Designing a minibinder against a Listeria iron-sulfur cluster biosynthesis family protein

The target is a Listeria protein of the iron-sulfur cluster biosynthesis family, possibly a single domain of it.

Target sequence: MQITITKDAQTRILKYADSSSKIILNFDDGVGELSHSPASCSLDLHFELVITSQTANFEDYNAEIETTIGTFYAKPYSLKYLDQNNTIKVGTSGALTLSGEYAGVIDGNLTVRDLHE

Starting binder, 74 residues: GKSIKEILKEIHKNLRDSDDPEEIIKYLNELYDEYEGNEEVVDIIIEIKEELLSPNGDVRKIFRLFMKLIRAAQ

Co-folded model of the target and the binder:
Amino acid sequence: MQITITKDAQTRILKYADSSSKIILNFDDGVGELSHSPASCSLDLHFELVITSQTANFEDYNAEIETTIGTFYAKPYSLKYLDQNNTIKVGTSGALTLSGEYAGVIDGNLTVRDLHE
Amino acid sequence: GKSIKEILKEIHKNLRDSDDPEEIIKYLNELYDEYEGNEEVVDIIIEIKEELLSPNGDVRKIFRLFMKLIRAAQ
């Protein structure tokens, strides 16, 4: 499984990351340390990129995904939402877009959350 | 009764934690009844059920269809 990241998308992600950063593709379903708890009865399933320090250790995020800019980490079951070959690019709205080769757009508003410190 | 959100949460839980298609189908049927007349939602539900019942069903397709279902039903 891999993610190809276009150069303009790389620039946006690497604004917050360096060689000492860990990058997590977080499926925010309310499960796991990095996921937001639902504040209401609404089920809001989405992906986000979480950028943190290499020393951070999140036990639930131990699956690895090879990408153009290095290894991303994820919750193992969340990989079932992805294809074998995926792309992150800048969409027409200016937001990052996660797409799969068969799925098409998986998440059209892929946000970046910087948790360094 | 069960809300649409609660039905969707039960389906998600069973997809995440369980391989029991019968529980997922039960909740999909409840959702179908709530969305009669909405062709988009109903078509997605039928596709998920067909894939779940297929002996060669694709689990990734089921997960992708479920994400489409949540987006269409809310």

The site on the target comprises strand residues Phe27 and Leu45; helical residues Tyr77 and Leu79 to Tyr81; and loop residues Asp29, Val31, Ala39 to Leu43, Leu82, Asp83, Ala103, Ile106 and Asp107.

Every structure and binding effect here comes from computation, not measurement. Each variant changes the binder and is compared with the running best, at first the starting design, which the modelling cannot place reliably on the target.

1. Problem: Does predicted binding survive His12Gln intact? Solution: It stays about the same, though there is little to lose. With either polar side chain at this helix 1 position, the binder has no reliable placement, so there are no contacts to compare. The starting design remains the running best.

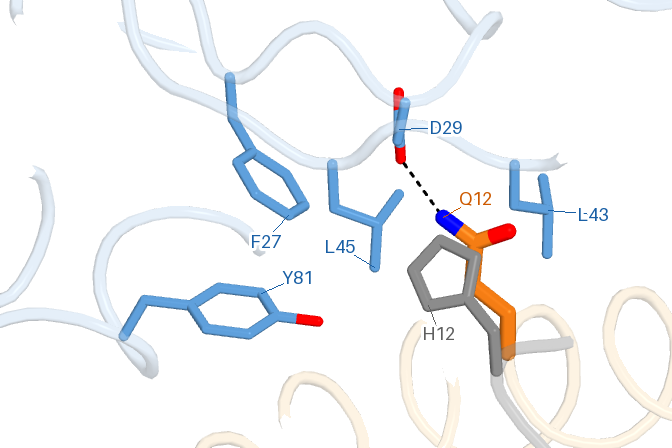
His12Gln near target Asp29, Leu43 and Tyr81, with the old side chain gray, the new one orange and target residues blue. Here and below, any dashes link polar atoms that lie close in one sampled model; the text goes by what most predictions agree on, which may be fewer bonds.

2. Problem: Is Ser18Asp + Ile70Val harmful or helpful? Solution: Helpful, apparently: predicted binding improves. The binder now settles on the target, with Val70 in helix 4 against target Leu43 and Leu45, while Asp18, in a loop, makes no lasting contact. The smaller valine may fit these leucines better, but neither change is tested alone. Both are carried forward.

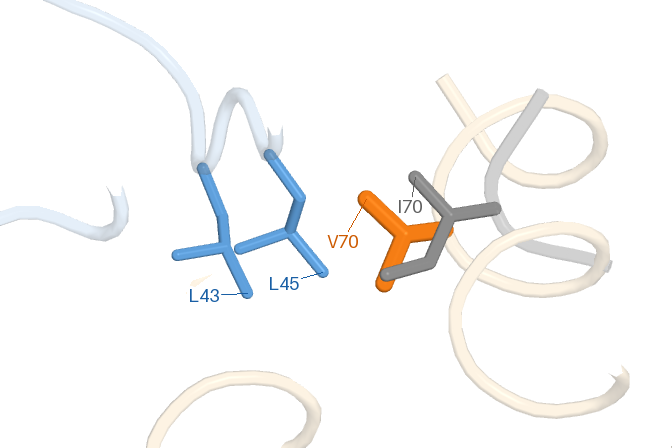
Ile70Val beside target Leu43 and Leu45.

3. Problem: How does Lys5Val affect recognition of the target? Solution: Predicted recognition improves greatly. In helix 1, Lys5 lies against target Cys41 and Ser42 and hydrogen-bonds to the Cys41 backbone; valine keeps only the packing. Binder Lys9 gains a hydrogen bond to the target's Ala39 backbone, and binder His12 bonds to target Asp29 and meets Leu43. A compact side chain probably lets the helix seat better. Val5 is kept.

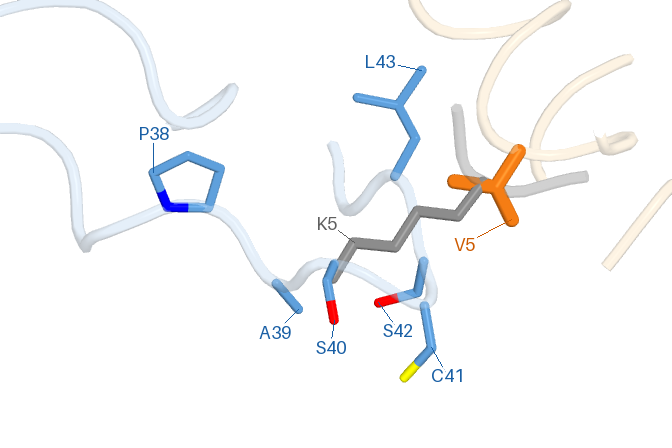
Lys5Val beside the target loop from Pro38 to Leu43.

4. Problem: Does modelled binding come through Lys9Gly intact? Solution: No, it weakens. Glycine gives up the lysine's hydrogen bond to the target's Ala39 backbone and only grazes Leu43. Binder Phe66 also leaves that leucine, though binder Gln74 picks up target Ser42. The lost contacts are a likely cause, and glycine may also loosen helix 1. Lys9 stays.

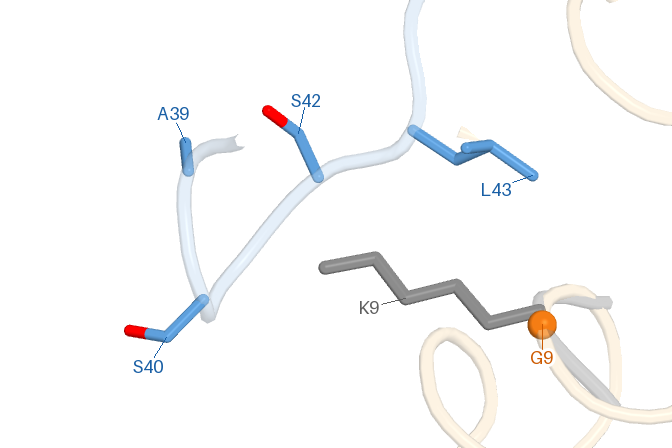
Lys9Gly near target Ala39, Ser40, Ser42 and Leu43.

5. Problem: Is Arg60Gln harmful or helpful? Solution: Neither, apparently, in the prediction. Both side chains rest on target Lys80 from helix 4, and glutamine adds a hydrogen bond to the target's Leu82 backbone. The positive charge seems dispensable, but the added bond brings no clear benefit. The running best is unchanged.

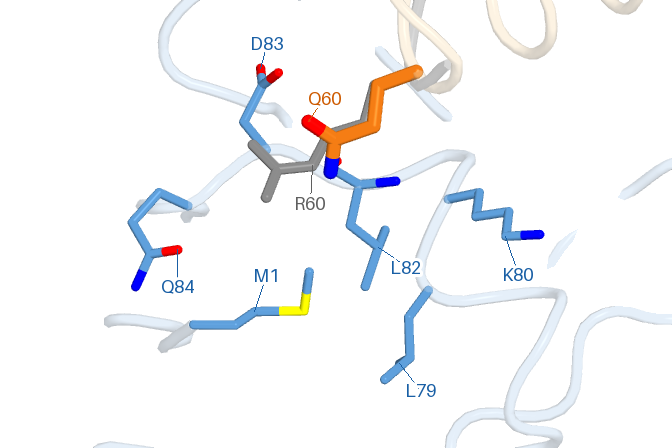
Arg60Gln near target Lys80, Leu82 and Asp83.

6. Problem: What does Val5Lys + His12Leu do to recognition? Solution: Predicted recognition suffers badly, and the binder no longer docks reliably. Val5's packing on target Cys41 and Ser42 goes, as do His12's contacts with target Asp29 and Leu43. Since the binder does dock with Lys5 in variant 2, His12Leu probably shares the blame: leucine cannot hydrogen-bond to an aspartate. Both changes are dropped.

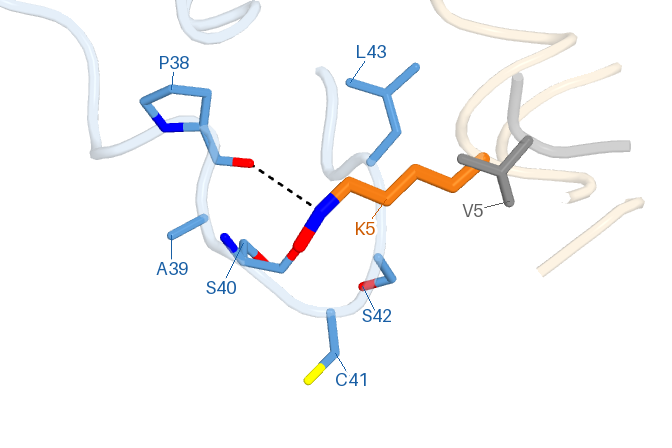
Val5Lys beside target Cys41, Ser42 and Leu43.

7. Problem: Does predicted binding survive Val59Leu + Gln74Arg intact? Solution: No, it weakens sharply. Either residue at 59, in helix 4, contacts target Lys80. At the binder's tip, Gln74 lies against target Leu43 and hydrogen-bonds to its backbone, whereas arginine forms a salt bridge with target Asp44. Binder His12 and Phe66 lose target Leu43, and binder Arg16 loses Val31. Suspicion falls on position 74, but this pair cannot settle it. Neither change is kept.

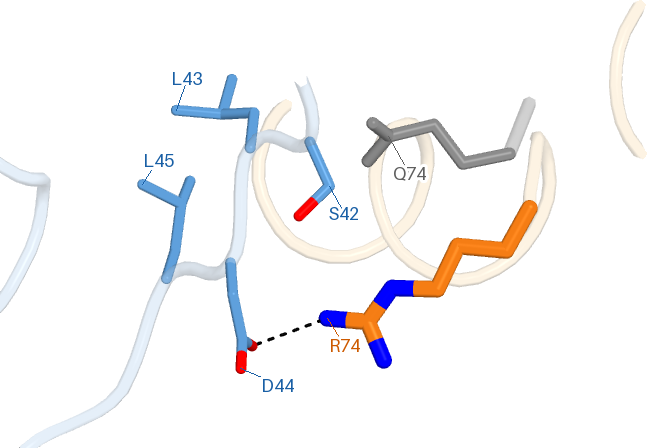
Gln74Arg near target Leu43 and Asp44.

8. Problem: Is Arg16Leu + Val70Leu harmful or helpful? Solution: Very harmful to predicted binding, apparently. Arg16, in helix 1, spans target Val31 and Tyr77, but leucine reaches only Tyr77. Leu70 still meets target Leu43 and Leu45. Binder His12 trades target Asp29 and Leu43 for Phe27, Leu45 and a hydrogen bond to Tyr81, suggesting that helix 1 shifts. Both changes are discarded, their separate effects unresolved.

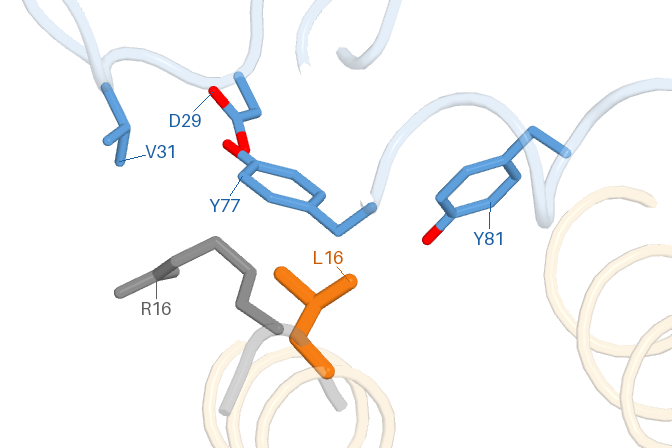
Arg16Leu near target Val31 and Tyr77.

9. Problem: How well does the binder recognise the target with Met67Leu? Solution: Predicted recognition looks essentially the same. Methionine and leucine both pack from helix 4 against target Leu45 and Tyr81, although binder Phe66 slips off target Leu43. This nonpolar patch seems to accept either similarly sized side chain. The running best retains Met67.

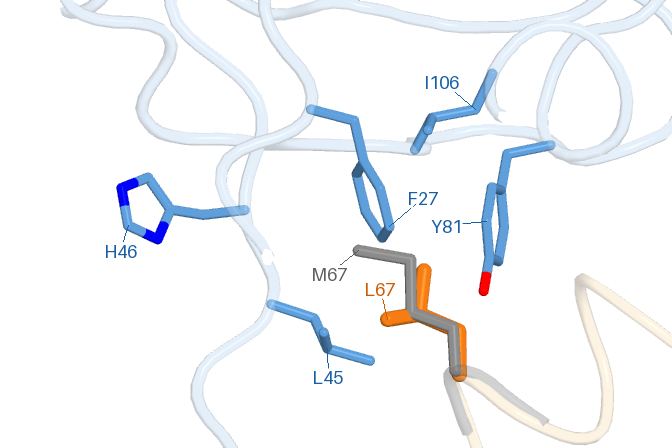
Met67Leu beside target Leu45 and Tyr81.

10. Problem: Does computed binding hold up under Leu8Ile + Lys9Arg? Solution: No, it falls steeply. In helix 1, Ile8 presses on target Leu43, which Leu8 only brushes. Arg9 keeps the bond to the target's Ala39 backbone and adds packing and a backbone bond at Ser40, but leaves Leu43. Binder His12 swaps target Asp29 and Leu43 for a bond to Tyr81, and binder Arg16 loses Val31. Local gains may come at the cost of the helix's overall fit. The pair is dropped.

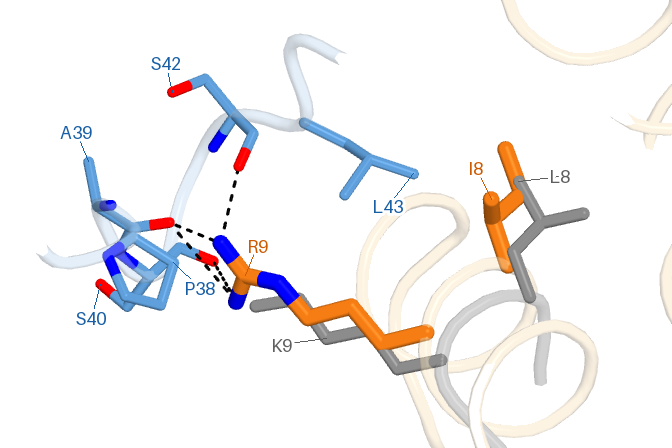
Leu8Ile + Lys9Arg near target Ala39, Ser40 and Leu43.

11. Problem: Is Lys9Phe harmful or helpful? Solution: Harmful, apparently: predicted binding declines. The ring retains contact with target Leu43 but cannot hydrogen-bond to the Ala39 backbone, and binder His12 and Phe66 both lose Leu43. Together with glycine, this suggests that the position needs lysine's polar tip as well as its carbon chain. Lys9 remains.

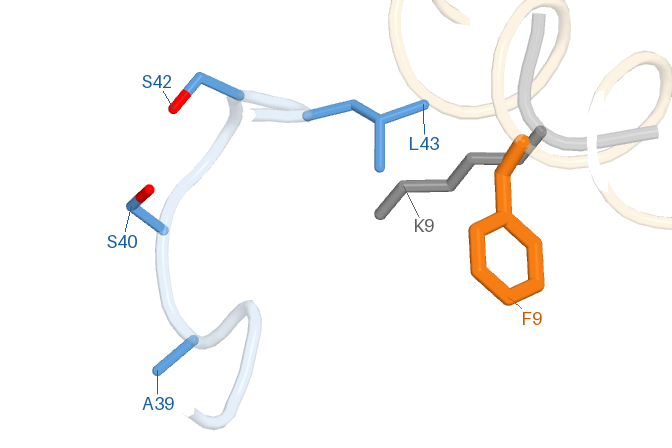
Lys9Phe near target Ala39 and Leu43.

12. Problem: What is the effect of Phe66Ile on recognition? Solution: Predicted recognition suffers greatly. Phe66, in helix 4, covers target Leu43 and Leu45, while isoleucine makes no consistent contact. Binder His12 also moves from Leu43 to Leu45. Being nonpolar is evidently not enough, and the ring's reach probably matters. Phe66 is retained.

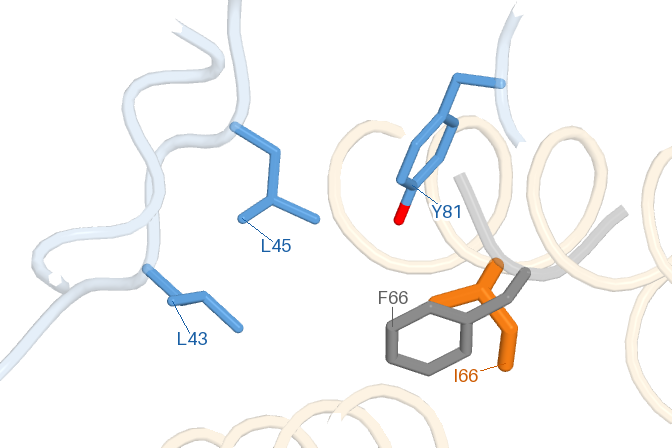
Phe66Ile near target Leu43, Leu45 and Tyr81.

13. Problem: Does predicted binding survive Gln74Arg alone? Solution: No, it weakens sharply. Arginine again exchanges glutamine's packing and backbone bond at target Leu43 for a salt bridge with Asp44. Binder His12 loses target Asp29 and Leu43, and binder Arg16 loses Val31. This change is enough to account for variant 7, and the exposed salt bridge seems a poor trade for a hold on the loop. Gln74 stays.

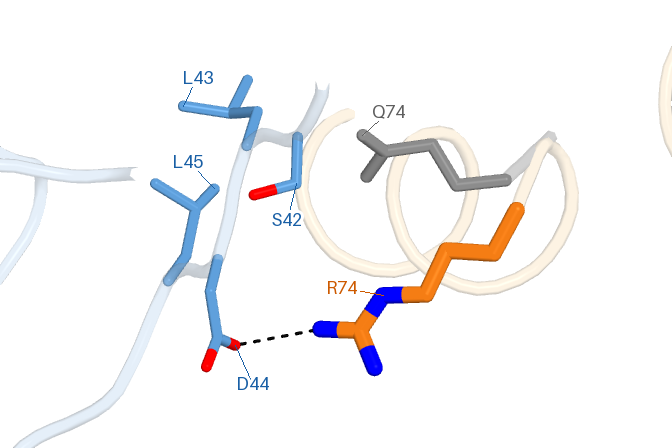
Gln74Arg beside target Ser42 to Leu45.

14. Problem: Is Val70Leu by itself harmful or helpful? Solution: Harmful, apparently, as modelled binding drops. Leucine meets target Leu43 and Leu45 just as valine does, while binder His12 gains target Leu45 and binder Gln74 gains Ser42. The contacts do not explain the decline, though crowding might. It is milder than in variant 8, hinting that Arg16Leu adds harm there. Val70 stays.

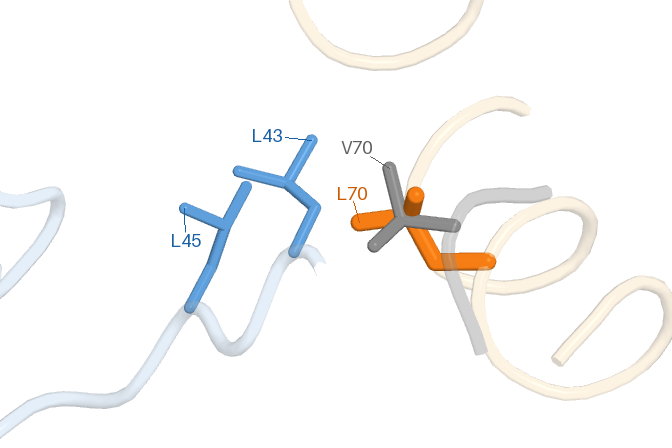
Val70Leu against target Leu43 and Leu45.

15. Problem: How does recognition respond to Arg64Gln? Solution: Predicted recognition improves. Arg64, in helix 4, forms a salt bridge with target Asp83 and touches Ala103. Glutamine keeps Ala103, hydrogen-bonds to Asp83 and to the target's Tyr81 backbone, and packs on Tyr81. Binder Met67 also reaches target Phe47. The shorter amide probably fits this polar edge more closely. Gln64 joins the running best.

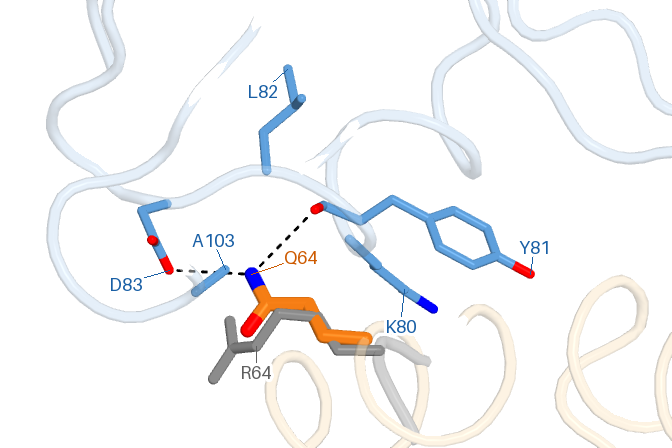
Arg64Gln among target Tyr81, Asp83 and Ala103.

16. Problem: Does modelled binding survive Gln64Leu + Arg71Glu intact? Solution: No, it weakens greatly. Leu64 keeps only target Ala103, losing Tyr81 and Asp83. Further along helix 4, Arg71 hydrogen-bonds to the target's Ile106 backbone, while glutamate finds no stable partner. Binder Met67 loses target Phe47, although binder Arg60 now touches Asp83. Both changes remove hydrogen-bond donors, so either could be responsible. Neither is kept.

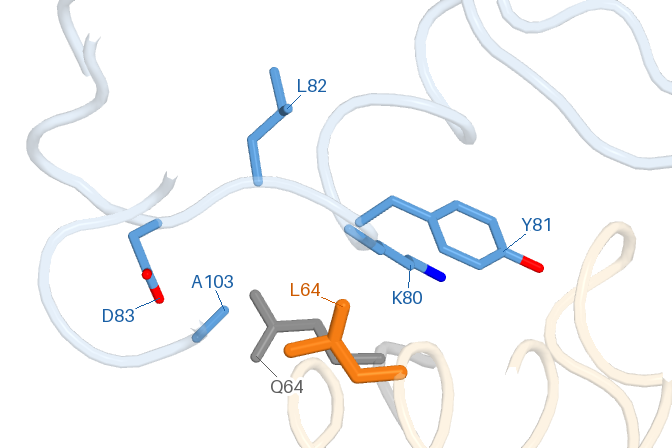
Gln64Leu near target Tyr81, Asp83 and Ala103.

17. Problem: Is Arg60Asn + Met67Leu harmful or helpful? Solution: Helpful, apparently: predicted binding strengthens. Where Arg60 rests on target Lys80, asparagine hydrogen-bonds to the backbone of Lys80 and Leu82. Leu67 keeps target Leu45 and Tyr81 but gives up Phe47. Met67Leu is neutral in variant 9, which points toward the short asparagine, but that test lacks Gln64, so the credit is uncertain. Both changes are carried forward.

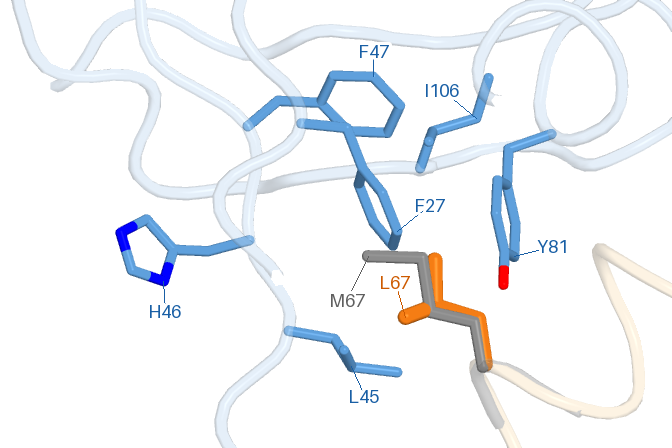
Met67Leu near target Leu45, Phe47 and Tyr81.

18. Problem: What does Val70Ile + Gln74Met mean for recognition? Solution: Predicted recognition suffers severely. Ile70 still contacts target Leu43 and Leu45, but Met74 loses glutamine's backbone bond to Leu43 and hardly reaches that residue. Binder Leu67 loses target Leu45, while binder His12 gains it and binder Lys9 bonds to the target's Ser40 backbone. Extra bulk at 70 and the missing amide at 74 may both contribute. The pair is discarded.

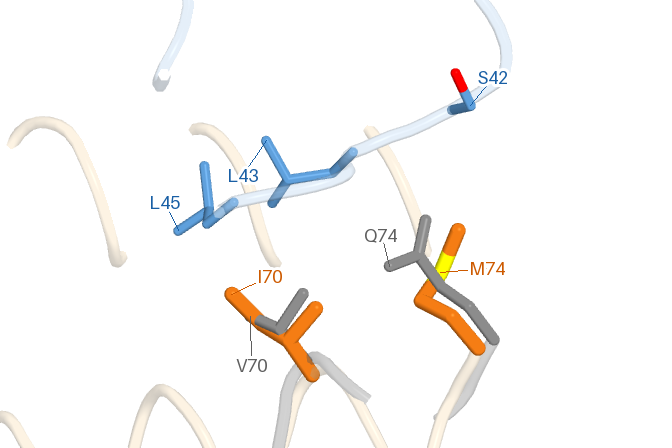
Val70Ile + Gln74Met near target Ser42, Leu43 and Leu45.

The best design overall is variant 17, carrying Lys5Val + Ser18Asp + Arg60Asn + Arg64Gln + Met67Leu + Ile70Val. It has a confidently modelled interface and is predicted to bind far better than the start.

Final binder: GKSIVEILKEIHKNLRDDDDPEEIIKYLNELYDEYEGNEEVVDIIIEIKEELLSPNGDVNKIFQLFLKLVRAAQ

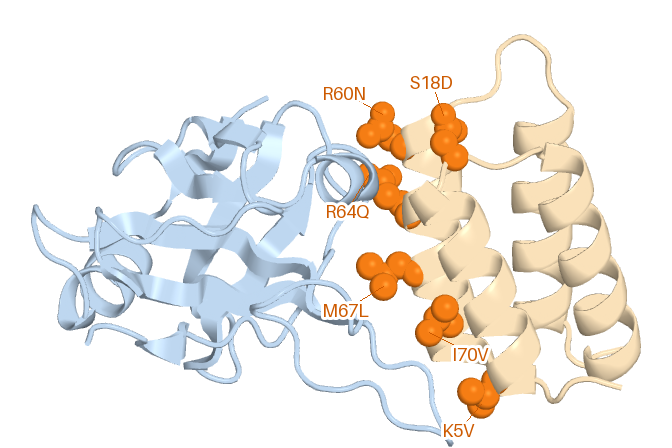
The final complex, with the target pale blue, the binder pale orange and side chains that differ from the start as orange spheres.

The predictions favor a nonpolar center ringed by hydrogen bonds, many to the target's backbone. In helix 4, binder Phe66, Leu67 and Val70 cover target Leu45, with Leu67 also on Tyr81 and Val70 on Leu43. Position 66 favors the aromatic ring, 67 tolerates leucine or methionine, and 70 favors small valine. Binder Val59 and Phe63 lie on target Lys80, and Phe63, never varied, also meets Tyr81.

Around this center, the favored side chains are polar: binder Asn60 and Gln64 for the target's Lys80 to Asp83 stretch, Arg71 for its Ile106 backbone and Gln74 for its Leu43 backbone. Helix 1 does best with compact Val5 against target Cys41 and Ser42, Lys9 reaching the Ala39 backbone, His12 bonded to Asp29 and long Arg16 across Val31 and Tyr77.

The predictions argue against lysine at binder position 5, extra bulk at 70, loss of the ring at 66 and nonpolar replacements for the hydrogen-bonding residues, though several of those are tested only in pairs. They also caution against chasing salt bridges: at both 64 and 74, a glutamine bonded to the target's backbone outperforms an arginine paired with an aspartate.